The starting design is a 64-residue minibinder with four helices, set against a Hedgehog/Intein (Hint) domain-containing protein from Thioclava. All structures here are modelled, so every effect on binding is a prediction rather than a measurement.

Target sequence: MAVLRQVLDIDRPDAAPGDALAGGIAAGARVYTLDGALPVEFLEPGDRVVTRAGARRLRRVVSGEYAGSLIRVAPGALGHDRPGAPLLLGPATRLLMRDWRVEVIYGKREALVPAQAMVDGRYVTLGRGRARLYRLEFEAPEVIYADGVEIAAAAAQVRA

Starting binder: MQLLKEVYRSDDPEGRAEAVELAQRLLDAYREQVERRPDEAEEGPRNEVTAEILQEILDEEAAR

In silico complex, binder last:
Amino acid sequence: MAVLRQVLDIDRPDAAPGDALAGGIAAGARVYTLDGALPVEFLEPGDRVVTRAGARRLRRVVSGEYAGSLIRVAPGALGHDRPGAPLLLGPATRLLMRDWRVEVIYGKREALVPAQAMVDGRYVTLGRGRARLYRLEFEAPEVIYADGVEIAAAAAQVRA
Amino acid sequence: MQLLKEVYRSDDPEGRAEAVELAQRLLDAYREQVERRPDEAEEGPRNEVTAEILQEILDEEAAR
Repeated sequence: MAVLRQVLDIDRPDAAPGDALAGGIAAGARVYTLDGALPVEFLEPGDRVVTRAGARRLRRVVSGEYAGSLIRVAPGALGHDRPGAPLLLGPATRLLMRDWRVEVIYGKREALVPAQAMVDGRYVTLGRGRARLYRLEFEAPEVIYADGVEIAAAAAQVRA
Repeated sequence: MQLLKEVYRSDDPEGRAEAVELAQRLLDAYREQVERRPDEAEEGPRNEVTAEILQEILDEEAAR
């Protein structure tokens, strides 16, 4: 398992990606907020975002042009019509997953899985491209909803 | 699952062996948990693609 642990990122659930935007979500993704589902590019610090743990104030937004590997999750690929529209992610963006694969690979009933580890060539695909990516940061680690998909959001670093 | 196939096809014998072992464990779990519970078919399209990739790895290994 030593090789696979590194390749599947099993031992680094909290590690920040080397490129900060590699863990982002693309413009156009609809994030659930108390003001409705809003495009991620419209979010600003202070906005109240729906998280798995309740509503939380957005602390910081990190965004910019990203060029490199991008992961596309097809509509409905994750079941229950999730995502409701194509979802474009950086390769290190982590999804909260709770399926049979997670238990075998990670030894847990649910895990934060990097998008690149989910690539199957058909429903979750890798390509090279350009997109504006956004990372949302909160006071504590949170799980947010982008087009119905649970996405990990990091805590803002108080002093880097 | 594509990363597992890439490890299998690499030049690293330890990684290849690990990939075969994990592929077998995953395919066993697929048959036990997914095929036995078809009412969870909401993730069904990805499940079948996963199983196809796993079976491909095992078939290639058996043919070596």

Binder Met1 and Gln2 make backbone hydrogen bonds with target Val119, while binder Leu3, Leu4, Val7 and Leu22 cover a hydrophobic patch around target Leu4 and Val7. Binder Glu18 hydrogen-bonds to the backbone at the target's N-terminus. Helices 2 and 4 flank target Trp100 and Arg101, and helix 3 reaches the loop carrying target His80. Each design below edits the parent sequence, meaning the best binder so far. Residues belong to the binder unless marked as the target's.

The first design changes Arg46 to Gln in helix 4. The arginine lies against target Ala77, Leu78 and Tyr123 and forms a salt bridge with target Asp99, close to the like charge of target Arg101. The design underperforms in silico and is dropped. Gln46 hydrogen-bonds to target Arg101 and the backbone of target Met118, but Ala29 and Val34 leave target Trp100, and Arg25 loses its bond to target Val104. The new bonds may not repay the lost salt bridge and a looser helix 2.

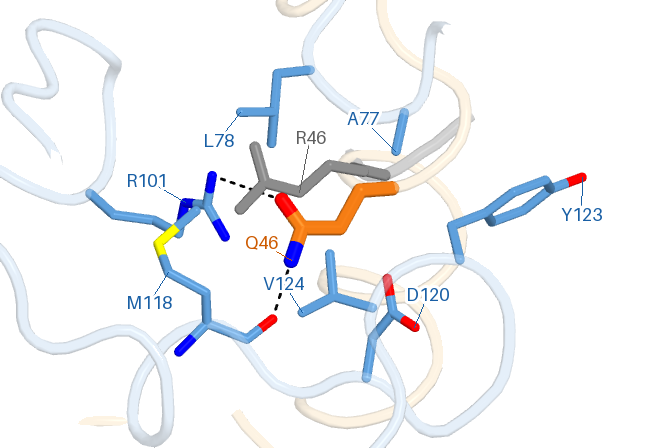
Arg46 to Gln, with the old side chain gray, the new one orange, and target residues including Ala77, Arg101, Met118 and Asp120 blue. Throughout, dashed lines are the polar contacts of just the one model drawn; the text goes by what most predictions agree on, which may be fewer bonds.

Next come Glu18 to Asp, Tyr30 to Arg and Leu54 to Gln together. Glu18 bonds to the backbone of target Met1 through Leu4, Tyr30 rests on target Trp100, and Leu54 grazes that ring. The predicted effect is strongly negative, and the binder cannot be placed reliably. Aspartate may be too short to reach the backbone, and polar replacements may suit the tryptophan poorly, but these effects cannot be separated.

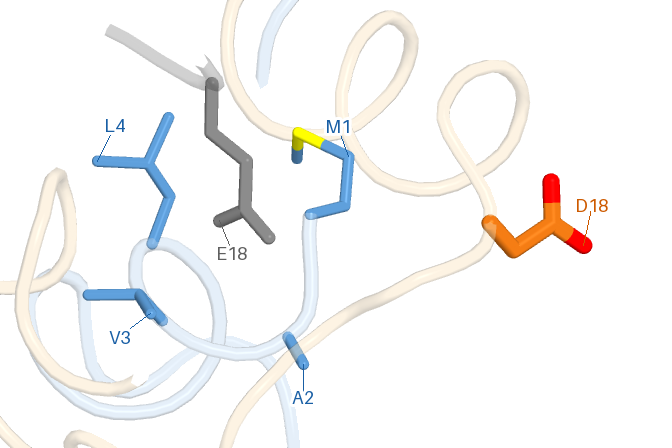
Glu18 to Asp, laid onto the earlier design's pose, beside target Met1, Ala2, Val3 and Leu4.

Another design combines Gly15 to Ile, Pro45 to Lys and Val49 to Tyr. Gly15 brushes target Val3, Pro45 meets target Tyr123, and Val49 sits against target Asp120, Arg122 and Tyr123. The result is inferior by the score, with no dependable binding geometry. Crowding by the larger side chains is one possible cause.

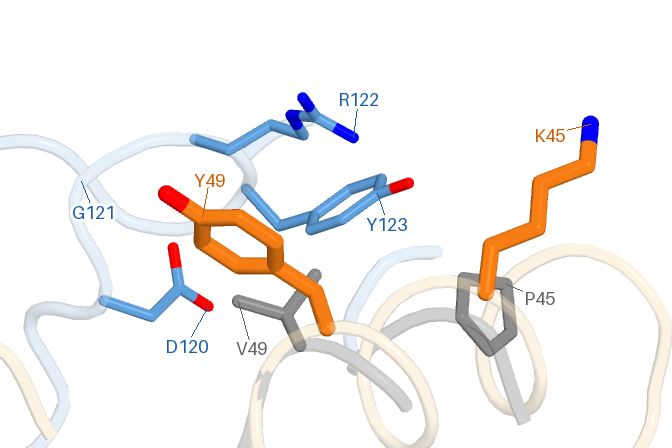
Val49 to Tyr and Pro45 to Lys, with target Asp120, Gly121, Arg122 and Tyr123.

Glu42 to Asp shortens a helix 3 side chain that touches target Gly79 and His80. The edit is predicted to be tolerated, with no clear gain, and is not kept. Asp42 gives up the glycine contact but hydrogen-bonds to the histidine, which suggests a roughly even trade.

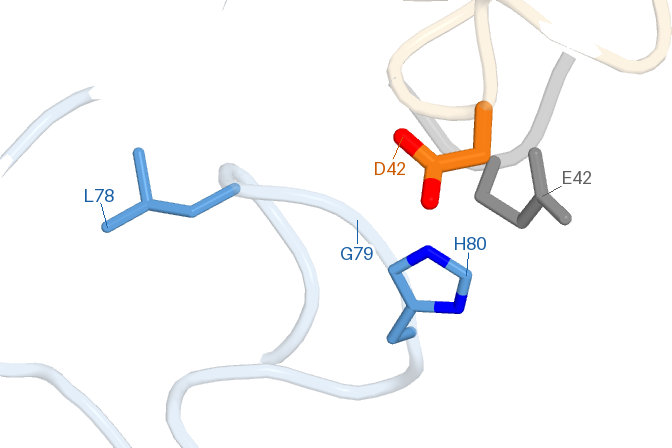
Glu42 to Asp beside target Leu78, Gly79 and His80.

In helix 4, Thr50 to Asp replaces a residue that contacts target Trp100 and hydrogen-bonds to target Arg101. The modelled interaction gets stronger, and Asp50 enters the parent sequence. It forms a salt bridge with target Arg101, while Arg46 switches its own salt bridge from target Asp99 to target Asp120. Pairing the target's arginine with an acid probably outweighs the cost of placing that acid near target Asp120.

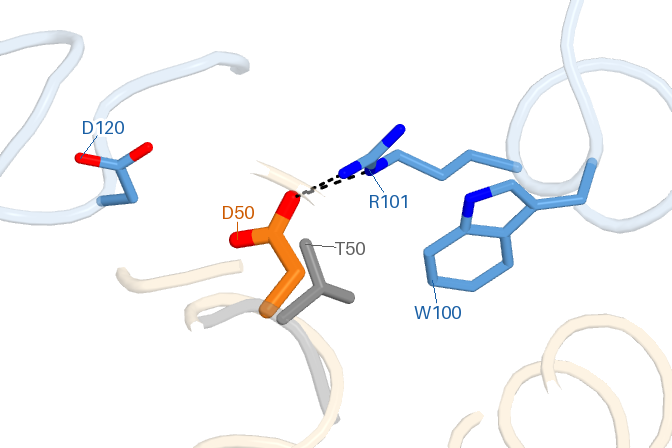
Thr50 to Asp with target Trp100, Arg101 and Asp120.

The following design carries Glu18 to Asp, Arg46 to Phe and Asn47 to Thr. Glu18 holds the target's N-terminal backbone, Arg46 now bonds to target Met118 and Asp120, and Asn47 hydrogen-bonds to target Trp100 and Arg101. The combination is predicted to be severely damaging and yields no trustworthy pose. Disturbing polar anchors in separate parts of the interface may be responsible, though no single edit can be blamed.

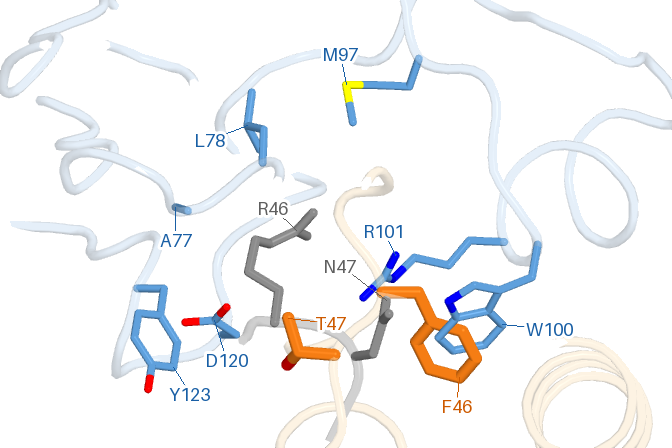
Arg46 to Phe and Asn47 to Thr, laid onto the earlier design's pose, near target Ala77, Trp100, Arg101 and Asp120.

Asn47 to Phe, made alone, puts an aromatic ring in place of the amide that bonds to target Trp100 and Arg101. This design underperforms by a wide margin in silico, and its placement is uncertain. With the neighbouring side chains as they stand, the ring may be unable to settle where it could make up for those hydrogen bonds.

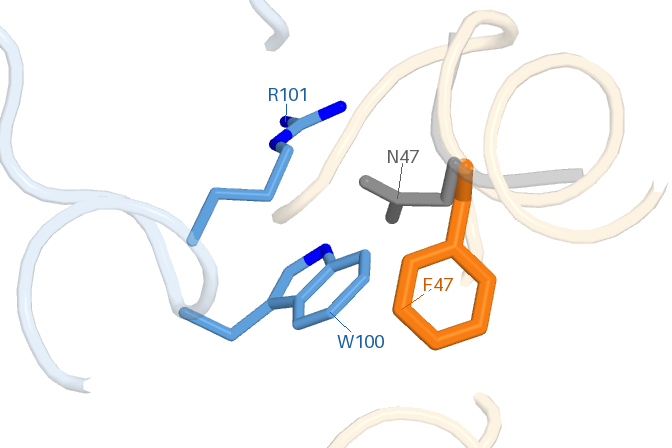
Asn47 to Phe beside target Trp100 and Arg101.

Gln2 to Leu alters the start of helix 1, where glutamine touches target Val119 and Asp120. The predicted effect is about neutral, and Gln2 stays. Leucine preserves both contacts and the backbone hydrogen bond to target Val119, presumably because that bond needs nothing from the side-chain amide.

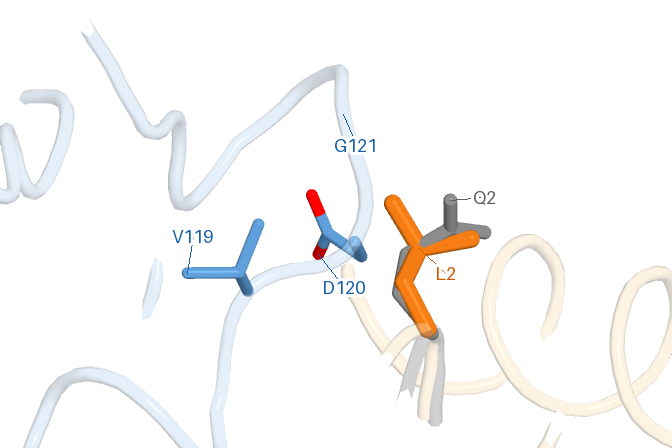
Gln2 to Leu with target Val119, Asp120 and Gly121.

Helix 2 then receives Glu18 to Val, Arg25 to Phe and Leu26 to Tyr. Glu18 engages the target's N-terminus, Arg25 bonds to the backbone of target Val104, and Leu26 nestles among target Trp100, Arg101, Val104 and Ile105. The modelled interaction gets much weaker, and no reliable arrangement emerges. Valine and phenylalanine cannot supply the side-chain hydrogen bonds, and tyrosine may overfill the leucine's space; any of these could contribute.

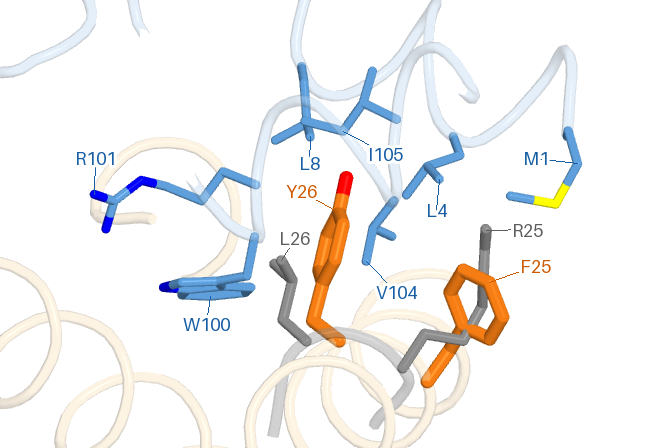
Leu26 to Tyr and Arg25 to Phe, with target residues including Trp100, Arg101, Val104 and Ile105.

Gly44 to Asn, Arg46 to Thr and Asn47 to Phe cluster around the start of helix 4. The loop glycine skims target Ala77 and Gly79, Arg46 spans target Ala77, Met118, Asp120, Tyr123 and Val124, and Asn47 bonds to target Trp100 and Arg101. This design far outperforms the parent sequence in silico, and all three edits are carried forward. Asn44 touches target Leu78, Thr46 meets target Ala77 and hydrogen-bonds to target Arg101, and Phe47 lies against target Asp99, Trp100 and Arg101. Since Phe47 alone is predicted to be very damaging, its effect depends on one or both companions. Perhaps the smaller threonine makes room for the ring, or Asn44 reshapes the approach to the helix.

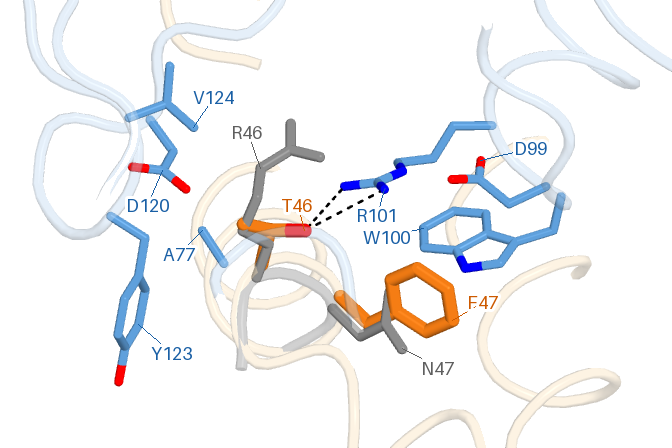
Arg46 to Thr and Asn47 to Phe among target Ala77, Asp99, Trp100, Arg101 and Tyr123.

Leu3 to Ala is paired with Ala29 to Thr. Leu3 contacts target Leu8 and Ala117, and Ala29 sits against target Trp100. The predicted effect is negative, so neither is kept. Ala3 only just reaches target Val7, and although Thr29 adds contact with target Val104, Leu54 comes away from target Trp100. Lost hydrophobic burial at position 3 is a plausible cause, as is threonine's poorer fit in a helix.

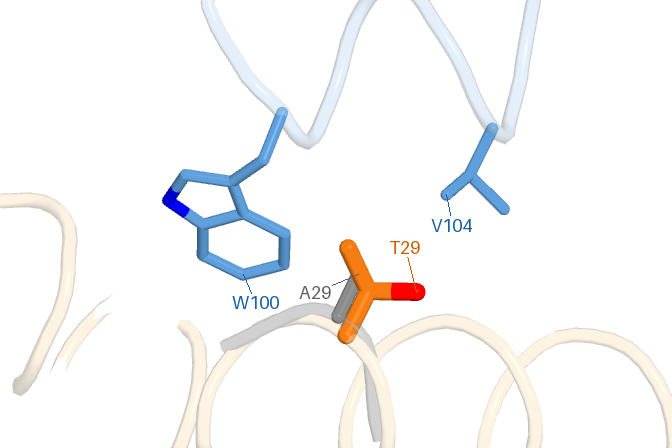
Ala29 to Thr beside target Trp100 and Val104.

Leu54 to Lys changes a helix 4 residue that now rests against target Trp100. The design is far inferior by the score and has no credible docking position. As the only edit, it suggests that a positive charge is a poor substitute for nonpolar contact here, whether through the tryptophan or through the binder's own folding.

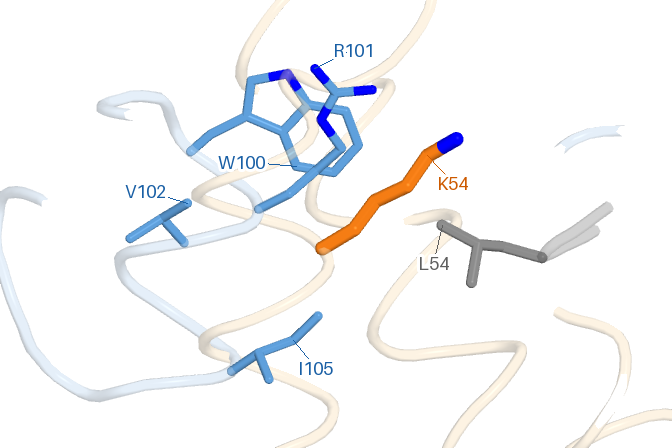
Leu54 to Lys, laid onto the earlier design's pose, with target Trp100, Arg101, Val102 and Ile105.

Gln2 to Leu returns alongside Val49 to Ala. Gln2 contacts target Val119 and Asp120, bonding to the backbone of each, while Val49 touches target Asp120, Arg122 and Tyr123. The modelled interaction is essentially unchanged, and the parent sequence stands. Leu2 keeps the bond to target Val119, and Ala49 still reaches target Asp120 and Tyr123. The lost bond to target Asp120 and contact with target Arg122 appear to matter little.

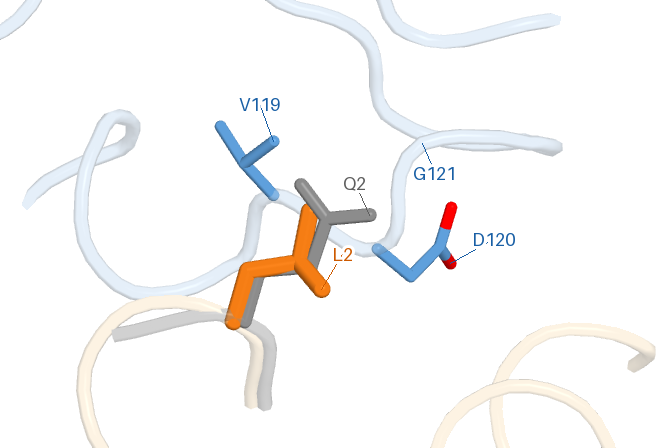
Gln2 to Leu near target Val119, Asp120 and Gly121.

The next edits are Gln2 to Arg, Asn44 to Asp and Pro45 to Asp. Gln2 adjoins target Val119 and Asp120, Asn44 meets target Leu78, and Pro45 lies against target Ala77 and Tyr123. Together they are predicted to be highly damaging, leaving the pose unresolved. Added acids may be unwelcome against these largely nonpolar partners, especially beside the binder's own Glu42 and Glu43, but a cost from Arg2 cannot be excluded.

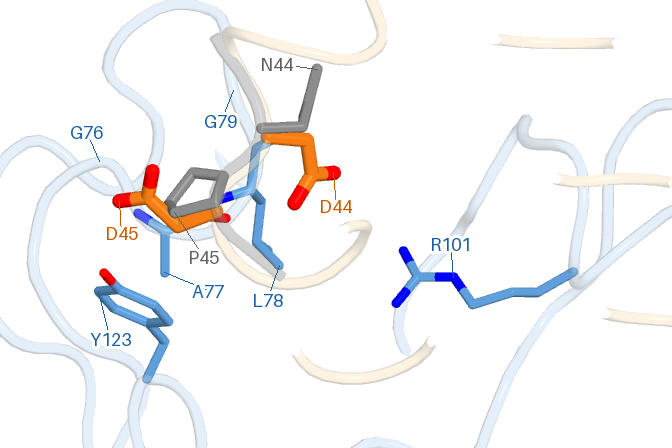
Asn44 to Asp and Pro45 to Asp, with target Gly76 through Gly79, Arg101 and Tyr123.

Gln33 to Glu in helix 2 comes with Ala41 to Val in helix 3. Gln33 touches target Trp100, whereas Ala41 has no consistent partner on the target. The pair is predicted to be advantageous, and both join the parent sequence. Glu33 keeps the tryptophan contact, and Val41 still lacks a steady one of its own. Elsewhere, Glu40 gains a hydrogen bond to target His80, Glu43 shifts its bond to that residue's backbone, and Leu3 reaches target Gln116. A small change in seating may be involved, but contacts at the edited positions do not explain the gain.

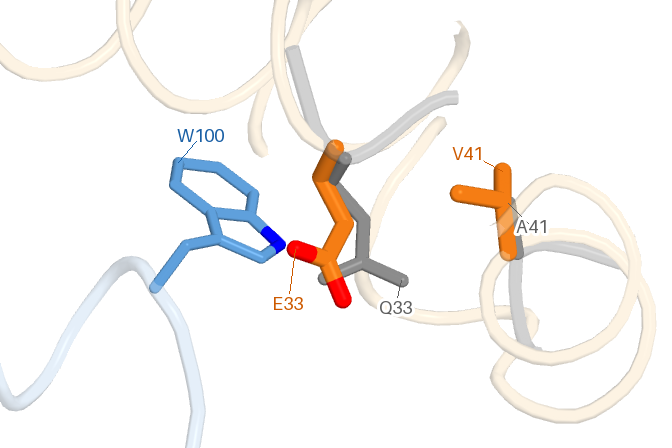
Gln33 to Glu and Ala41 to Val, shown with target Trp100.

Glu33 to Arg and Ile53 to Met replace residues that touch target Trp100 and Asp120, respectively. The design underperforms heavily in silico. Both new side chains make only glancing contact with those partners, Ala29 leaves target Trp100, and Glu40 loses its bond to target His80. The longer, more flexible side chains may seat poorly, and the charge reversal at position 33 could add to the cost.

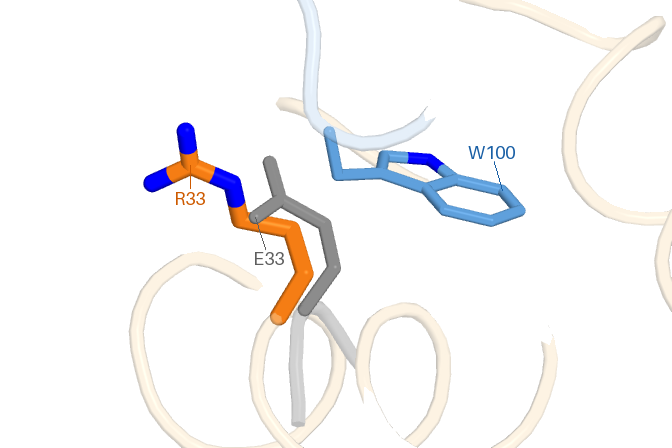
Glu33 to Arg beside target Trp100.

Arg25 to Leu is combined with Asp50 to Glu. Arg25 hydrogen-bonds to the backbone of target Val104, and Asp50 pairs with target Arg101. The modelled interaction gets far weaker, and both edits are discarded. Leu25 cannot make the hydrogen bond and scarcely reaches the valine. Glu50 retains the salt bridge, but Thr46 loses its bond to target Arg101. Either the missing helix 2 anchor or a disturbance from the longer acid could account for the loss.

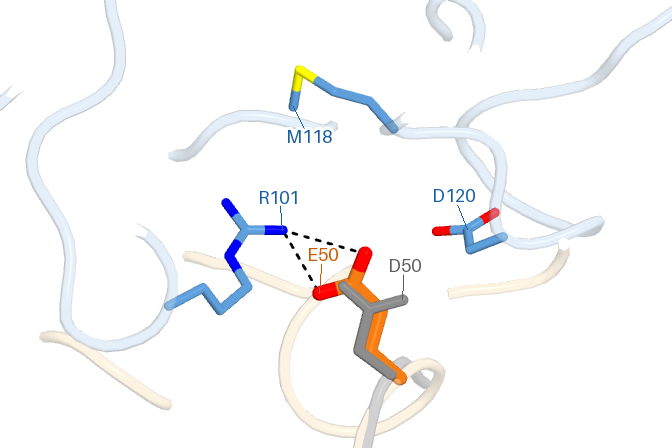
Asp50 to Glu with target Arg101, Met118 and Asp120.

The best design overall carries Gln33 to Glu, Ala41 to Val, Gly44 to Asn, Arg46 to Thr, Asn47 to Phe and Thr50 to Asp. It is far superior to the starting design by the score, and its interface is predicted with confidence.

Final binder: MQLLKEVYRSDDPEGRAEAVELAQRLLDAYREEVERRPDEVEENPTFEVDAEILQEILDEEAAR

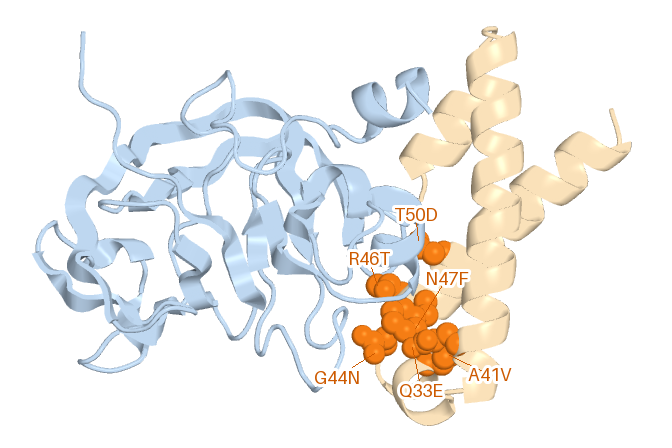
The final complex, with the target pale blue, the binder pale orange and side chains that differ from the start as orange spheres.

The predictions favor a binder that surrounds target Trp100 and gives target Arg101 polar partners. Leu26, Ala29, Tyr30, Glu33, Phe47 and Leu54 supply the mostly nonpolar enclosure, while Asp50 provides a salt bridge and Thr46 a hydrogen bond. Single edits give the clearest support to aspartate at 50 and to leucine over lysine at 54. Phe47 is favored in the company of Asn44 and Thr46, so these are best transferred together, as are Glu33 and Val41.

Around that centre, the predictions favor retaining the backbone pairing with target Val119, a sizeable hydrophobic residue at 3, and the long side chains of Glu18 and Arg25 that reach the target's backbone, although the evidence for these side chains comes from combined edits. There is room for Leu at 2, Asp at 42 and Ala at 49. The changes to avoid on present predictions are lysine at 54 and Phe47 on its own and, less certainly, acids at 44 and 45, tyrosine at 26 or 49, and arginine at 30 or 33 beside target Trp100.